Variants of a nanobody against ribosomal protein uS15

The starting design was a 122-residue nanobody (VHH), modelled against the helices and C-terminal loop of bacterial small ribosomal subunit protein uS15. Nothing was measured; all structures and outcomes were computed predictions. Numbering is sequential along each chain, without an antibody scheme.

Target sequence: MALTQERKREIIEQFKVHENDTGSPEVQIAILTEQINNLNEHLRVHKKDHHSRRGLLKMVGKRRRLLAYLRNKDVARYREIVEKLGLRR

Starting design: QVQLVESGGGLVQAGGSLRLSCAASGFTSSTFVVAWFRRAPGKEREFVAAIMTIGGSTFYTDSVKGRFTISRDHAKNTVSLQMNSLRPEDTAVYYCAAKRSGDRRSDNYDYWGQGTRVTVSA

The predicted pose of the binder on its target:
Amino acid sequence: MALTQERKREIIEQFKVHENDTGSPEVQIAILTEQINNLNEHLRVHKKDHHSRRGLLKMVGKRRRLLAYLRNKDVARYREIVEKLGLRR
Amino acid sequence: QVQLVESGGGLVQAGGSLRLSCAASGFTSSTFVVAWFRRAPGKEREFVAAIMTIGGSTFYTDSVKGRFTISRDHAKNTVSLQMNSLRPEDTAVYYCAAKRSGDRRSDNYDYWGQGTRVTVSA
Repeated sequence: MALTQERKREIIEQFKVHENDTGSPEVQIAILTEQINNLNEHLRVHKKDHHSRRGLLKMVGKRRRLLAYLRNKDVARYREIVEKLGLRR
Repeated sequence: QVQLVESGGGLVQAGGSLRLSCAASGFTSSTFVVAWFRRAPGKEREFVAAIMTIGGSTFYTDSVKGRFTISRDHAKNTVSLQMNSLRPEDTAVYYCAAKRSGDRRSDNYDYWGQGTRVTVSA
């Protein structure tokens, strides 16, 4: 579900690209990955929560587009974020 | 200075269970993965299980799938390894390890605990 402000701050610190980074692709992908996991766990219990399911689909799509953007812009950064988050298959 | 302290090891009969814990101190909030490795007598240290600190994805070596479960408790800053259906070949010293920097390769861990001994008798 929604992240606490403290958890969001922790993720930003781990993934920031520069000192004041709060919005780089890496930070956004990391935040989305945590939100997606939390929402998947929520939906295992609340299987008919269609509002949350739609939100999950939107977040997955946004993460996919950010990953594609980063891969085209800088493959080394893309490889690093995928590895840090365990997203490779 | 990140310190990792393992606990929960001991002697158990085959088929039994143990729960290992890895307590982290010294600001581990910047670590990306926490893992368990083990070293059996006369063998090299081998990967057992890992959990990602963001997103919670888990990974297991084939020989422990379905028997071991890695989990984390954010409030206590601990990572646990629940080991069920233990076999004599699981006998080893189990180590907790963590990667602090995202600049490191995923198979290269920065911090290691001292280890906790697990002995599984036939």

In the binder's CDR1, S29 and T31 made backbone hydrogen bonds to target Q14, and F32 lay against target Q14, F15 and K84. In CDR2, I54 met the target's hydrophobic I11, F15 and L85, M52 rested on target L85 and G86, and F59 also touched G86. Binder T53 and G55 made backbone hydrogen bonds to target R7 and E34, respectively. Framework R72 sat near the like charge of target R7. Each variant was built on the best design so far, the incumbent, and compared with it.

The predicted effect of I54Y+D103Y on binding, judged against the start, was a large reduction. The variant could not be placed reliably. Tyrosine may have been too large or polar for the target patch of I11, F15 and L85. Binder D103, in CDR3, had no steady contact to lose, although its replacement could also have contributed.

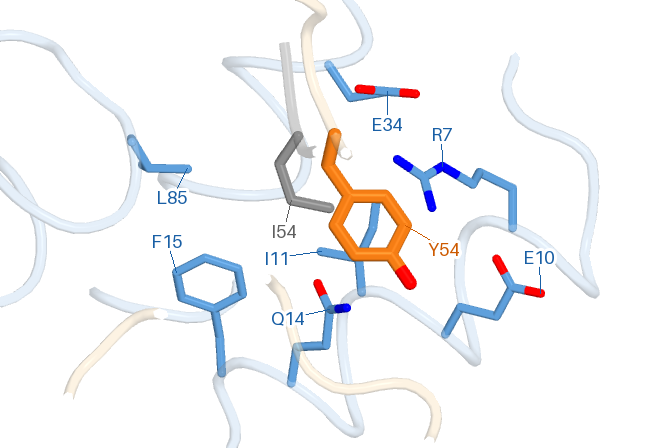
I54Y is laid onto the earlier pose, with the old side chain gray, the new one orange, and target residues including I11, F15 and L85 blue. In every panel, a dashed line is a polar contact in that particular model; only those that persist from model to model count as bonds in the text.

For F32P+T53D, the computation gave weaker binding, and no dependable pose emerged. Proline removed the ring that had met target Q14, F15 and K84 and may have distorted CDR1. Aspartate added charge where the binder's backbone had bonded to target R7. Their effects could not be separated.

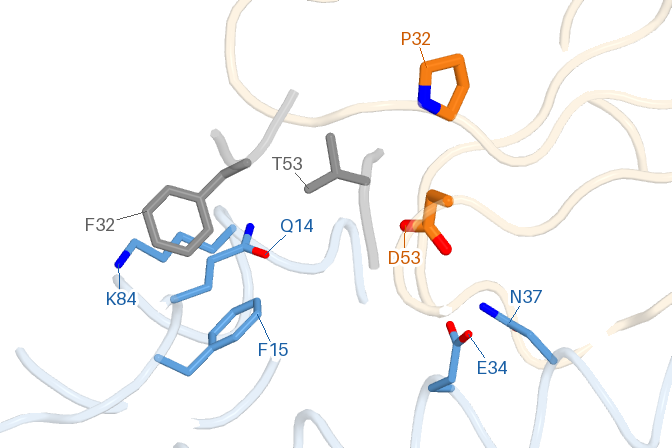
F32P+T53D is shown with target Q14, F15, E34, N37 and K84.

With S29Y+I54V, binding was expected to increase greatly, and this variant became the incumbent. Binder Y29 exchanged the backbone hydrogen bond to target Q14 for packing against target E10 and E13, plausibly because a broad ring can cover the carbon stems of glutamates. The smaller V54 kept target I11, F15 and L85 and added A30, while binder T53 gained a hydrogen bond to Q14. CDR2 may have seated more closely, but neither replacement could be credited alone.

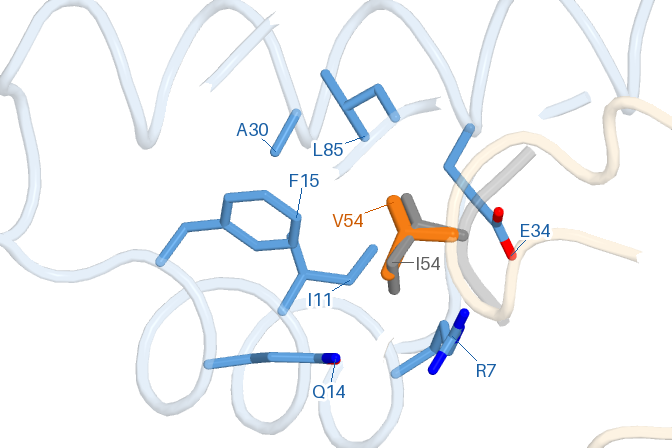
I54V is shown among target residues including I11, F15, A30 and L85.

In the screen, T53S+V54W was predicted to weaken binding sharply. The binder's position became uncertain. Serine retained a hydroxyl like that of T53, which had bonded to target Q14, whereas tryptophan was far bulkier than valine. Crowding of the hydrophobic patch therefore seemed the likelier cause.

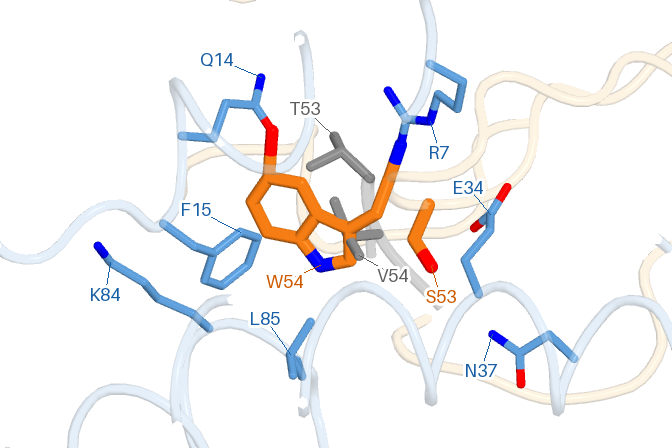
T53S+V54W is shown with target residues including R7, Q14, F15 and L85.

The modelled effect of G102R+R104L was a large loss of binding, with no reliable placement. Binder G102 had made a backbone hydrogen bond to target E83, and R104 had sat near target R88. Removing that like-charge pairing did not rescue the variant, perhaps because CDR3 relied on the flexibility of glycine.

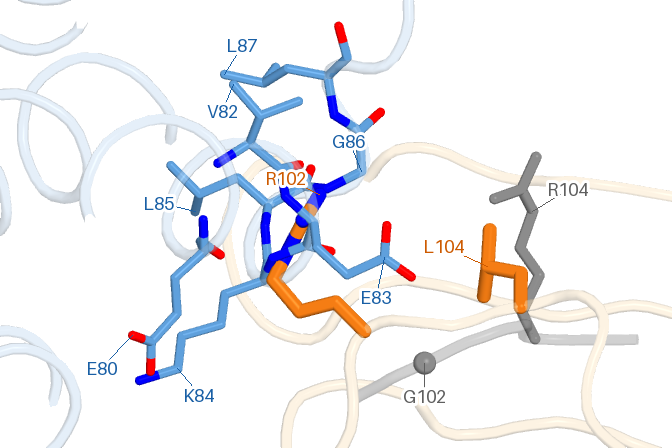
G102R+R104L is laid onto the earlier pose beside target E83, K84 and L85.

Much weaker binding was computed for G56K+S57D, which had no well-defined pose. Binder G56 had lacked a steady contact and S57 had only grazed target L85 and G86, so lost contacts did not explain the result. A change in the shape of CDR2 was one possibility.

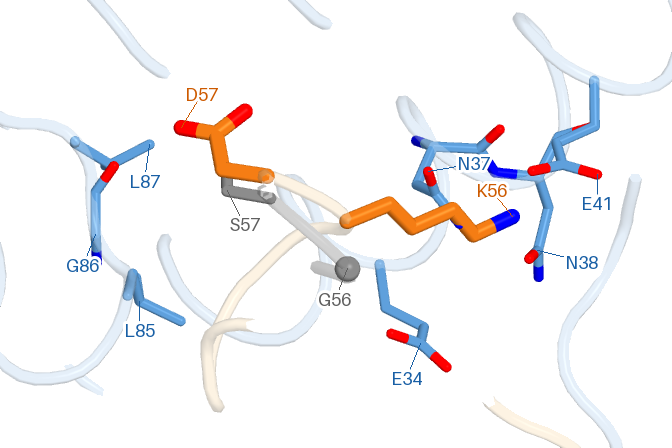
G56K+S57D is laid onto the earlier pose near target N37, L85 and G86.

With G55H+G102R, binding was expected to fall far below the incumbent's. The complex could not be modelled with confidence. The two binder glycines had made backbone hydrogen bonds, to target E34 and E83 respectively, and large side chains may have prevented such a close approach.

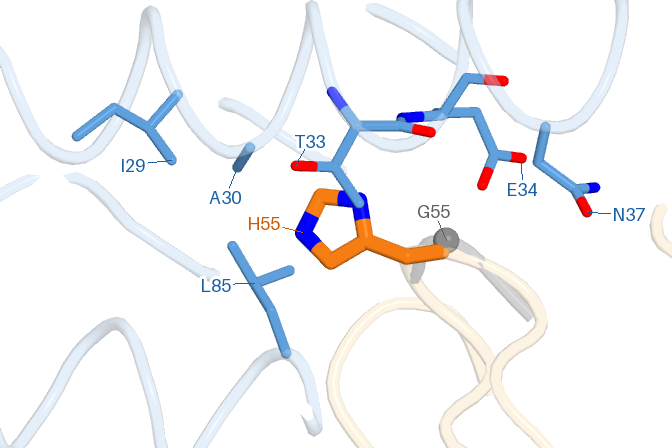
G55H is laid onto the earlier pose near target T33, E34 and N37.

Y29N+S57M was predicted to weaken binding greatly, and its placement was unreliable. Asparagine lacked the ring that had covered target E10 and E13, while methionine added bulk at the edge of target L85 and G86. The result was consistent with a useful role for binder Y29, without isolating it.

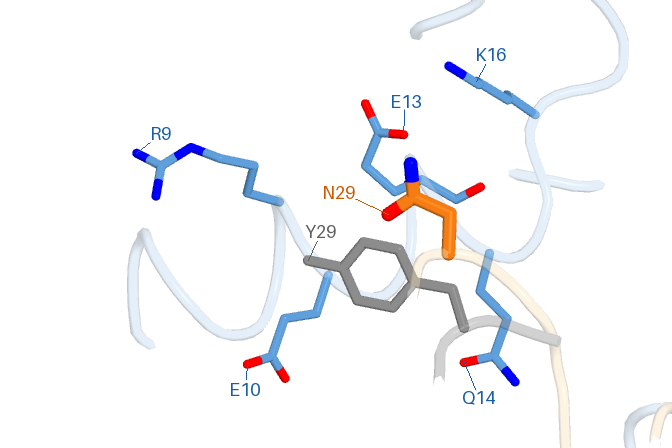
Y29N is laid onto the earlier pose beside target E10, E13 and Q14.

The predicted effect of T31Y+R104W was an improvement in binding, and both replacements joined the incumbent. Binder Y31 kept the backbone hydrogen bond to target Q14. W104 made no steady contact, but the positive charge near target R88 was gone, so relief of repulsion was a plausible contributor. The gain came even though binder D103 now lay near the like charge of target E83.

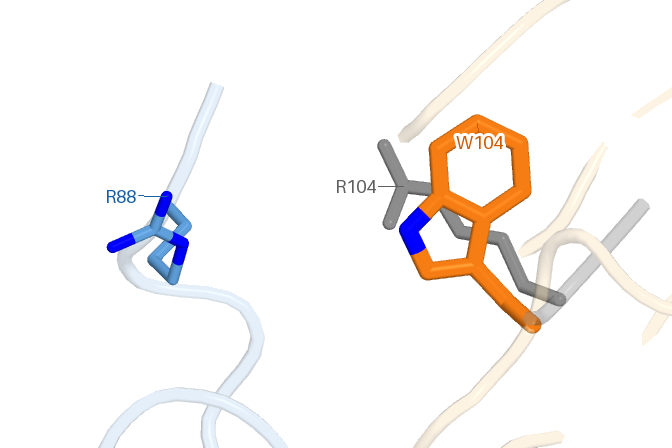
R104W is shown with target R88.

For G55S+S57R, the computation gave much weaker binding than the new incumbent and no trustworthy pose. Even a small side chain at binder position 55 may have disturbed the backbone bond to target E34. Alternatively, arginine at 57 may have suited the target's positively charged C-terminal loop poorly.

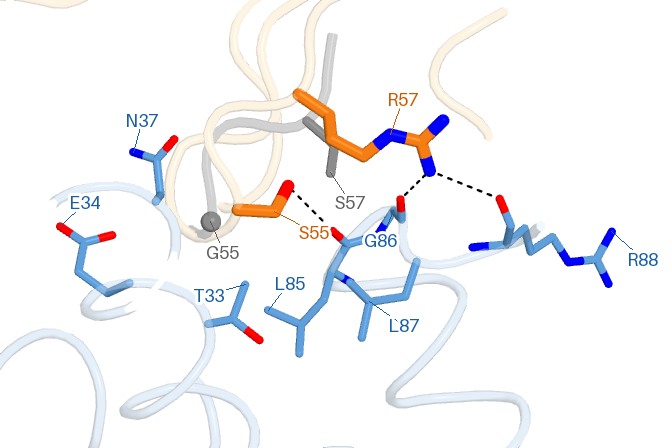
G55S+S57R is shown with target residues including E34, L85, G86 and R88.

With G102K+D103P, binding was expected to decrease steeply. Binder G102 had brushed target E83 and K84, whereas lysine found no steady partner. Proline removed the like charge near E83 but also lost the backbone hydrogen bond to it, possibly because proline has no amide hydrogen to donate. Binder M52 lost target K84, and a new contact between binder F59 and target R88 did not compensate.

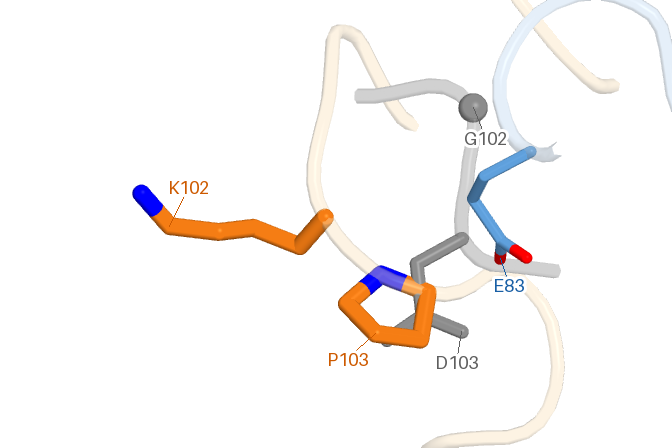
G102K+D103P is shown near target E83, with the old binder laid onto the new pose.

In the screen, Y29S+R105S was predicted to weaken binding severely, leaving the pose uncertain. It removed both the ring against target E10 and E13 and the arginine that had bonded to the backbone of target R89. Serine was probably too short for either role.

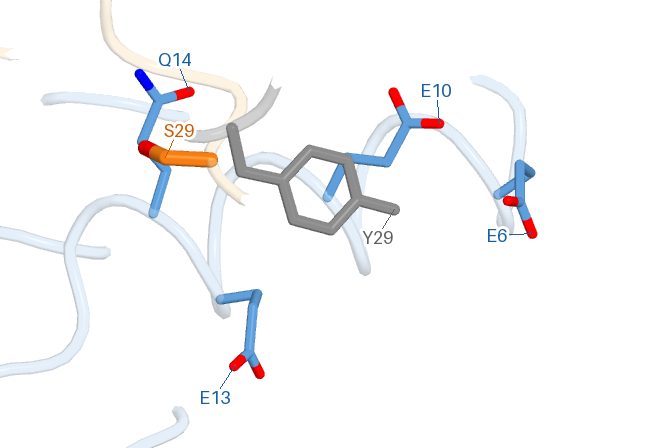
Y29S is laid onto the earlier pose beside target E6, E10, E13 and Q14.

The computed effect of F32T+S57F was a large reduction in binding, and no convincing arrangement was found. Threonine offered much less surface than phenylalanine to target Q14, F15 and K84. The new ring at binder position 57, previously a marginal contact, may have imposed a cost of its own.

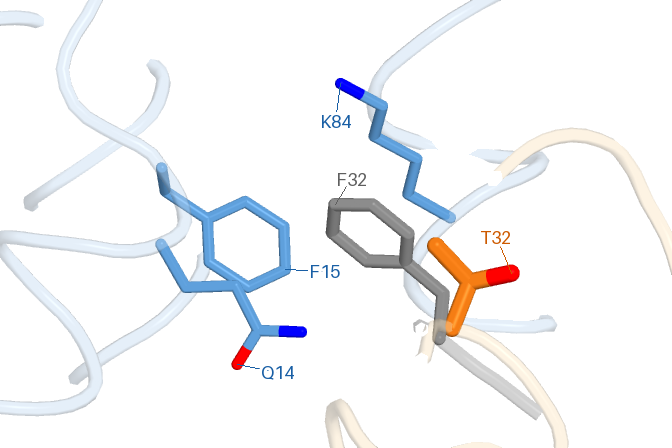
F32T is laid onto the earlier pose beside target Q14, F15 and K84.

Far weaker binding was computed for F32Q+G102R, which could not be positioned reliably. The binder lost its aromatic contact with target F15 and gained a long, positive side chain where glycine had skimmed target E83 and K84. Either change could have been responsible.

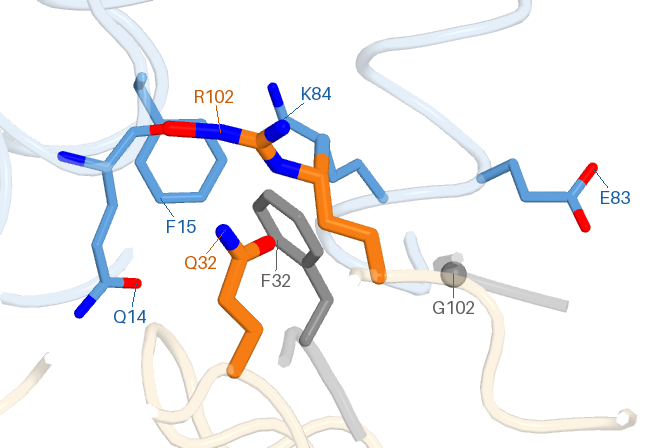
F32Q+G102R is shown with target Q14, F15, E83 and K84.

With F32Q+D103I, binding was expected to decrease relative to the incumbent. Binder Q32 bonded to the backbone of target Q14 and still touched K84, but no longer met F15. Binder I103 lay against target E83, without the charge conflict or the backbone bond, and binder S101 gained a hydrogen bond to K84. However, binder Y31 lost its bond to Q14, and M52 and H74 lost their packing against target K84 and R7, respectively. The new contacts apparently did not repay these losses.

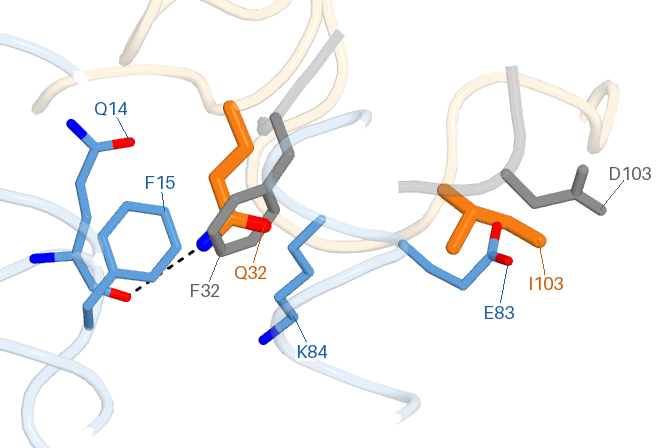
F32Q+D103I is shown with target Q14, F15, E83 and K84.

F32D+G55N was predicted to weaken binding greatly and gave no settled pose. Aspartate put a charge where the binder's ring had met target F15, a site where shedding water would probably be costly. Asparagine may also have disrupted the backbone approach to target E34.

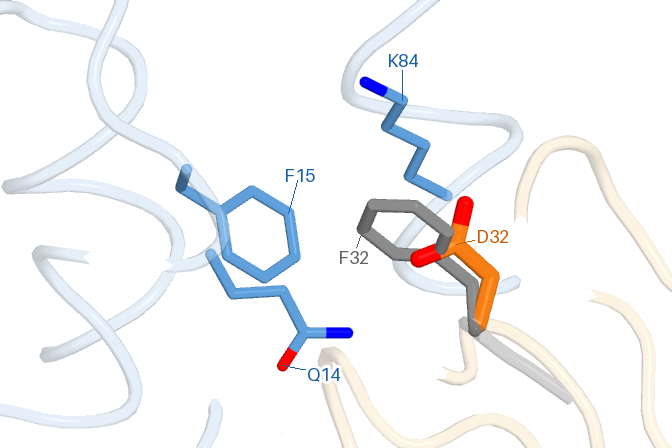
F32D is laid onto the earlier pose beside target Q14, F15 and K84.

The modelled effect of V54W+G56S was a large drop in binding, with the placement in doubt. Tryptophan probably overfilled the space valine had occupied among target I11, F15, A30 and L85. Binder G56 had touched target N37 only lightly, but serine there could have altered the loop.

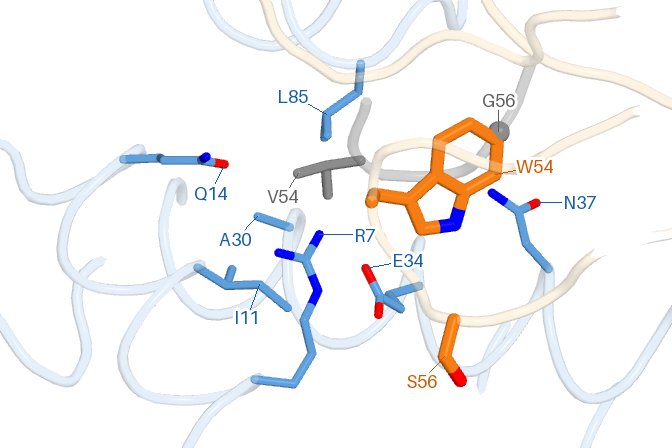
V54W+G56S is shown with target residues including I11, A30, N37 and L85.

The best design overall carried S29Y+T31Y+I54V+R104W. It was predicted to bind far better than the start, with moderate confidence in its interface.

Final design: QVQLVESGGGLVQAGGSLRLSCAASGFTYSYFVVAWFRRAPGKEREFVAAIMTVGGSTFYTDSVKGRFTISRDHAKNTVSLQMNSLRPEDTAVYYCAAKRSGDWRSDNYDYWGQGTRVTVSA

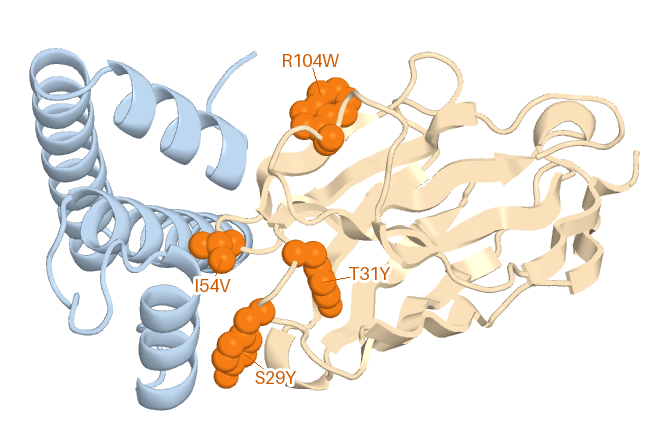
The final complex is shown with the target pale blue, the binder pale orange, and side chains that differ from the start as orange spheres.

The predictions favored a compact hydrophobic side chain at binder position 54, against target I11, F15, A30 and L85. They also favored aromatic rings at binder 32, over target Q14, F15 and K84, and at 29, over target E10 and E13. Around these, binder Y31, T53, G55 and D103 made backbone hydrogen bonds to target Q14, R7, E34 and E83, respectively, and the long side chain of binder R105 reached the backbone of target R89. Other contacts came from positions never varied: binder M52 and F59 lay along the target stretch from K84 to G86, framework R72 formed a salt bridge with target E34, and framework H74 bonded to target R7.

Because replacements always came in pairs, each positional preference remained an inference. Within that limit, the predictions favored keeping glycine at binder 55, 56 and 102 and serine at 57, and pairing tyrosine at 31 with uncharged tryptophan at 104. They disfavored large aromatics at 54, polar substitutes for the rings at 29 and 32, and proline at 32 or 103.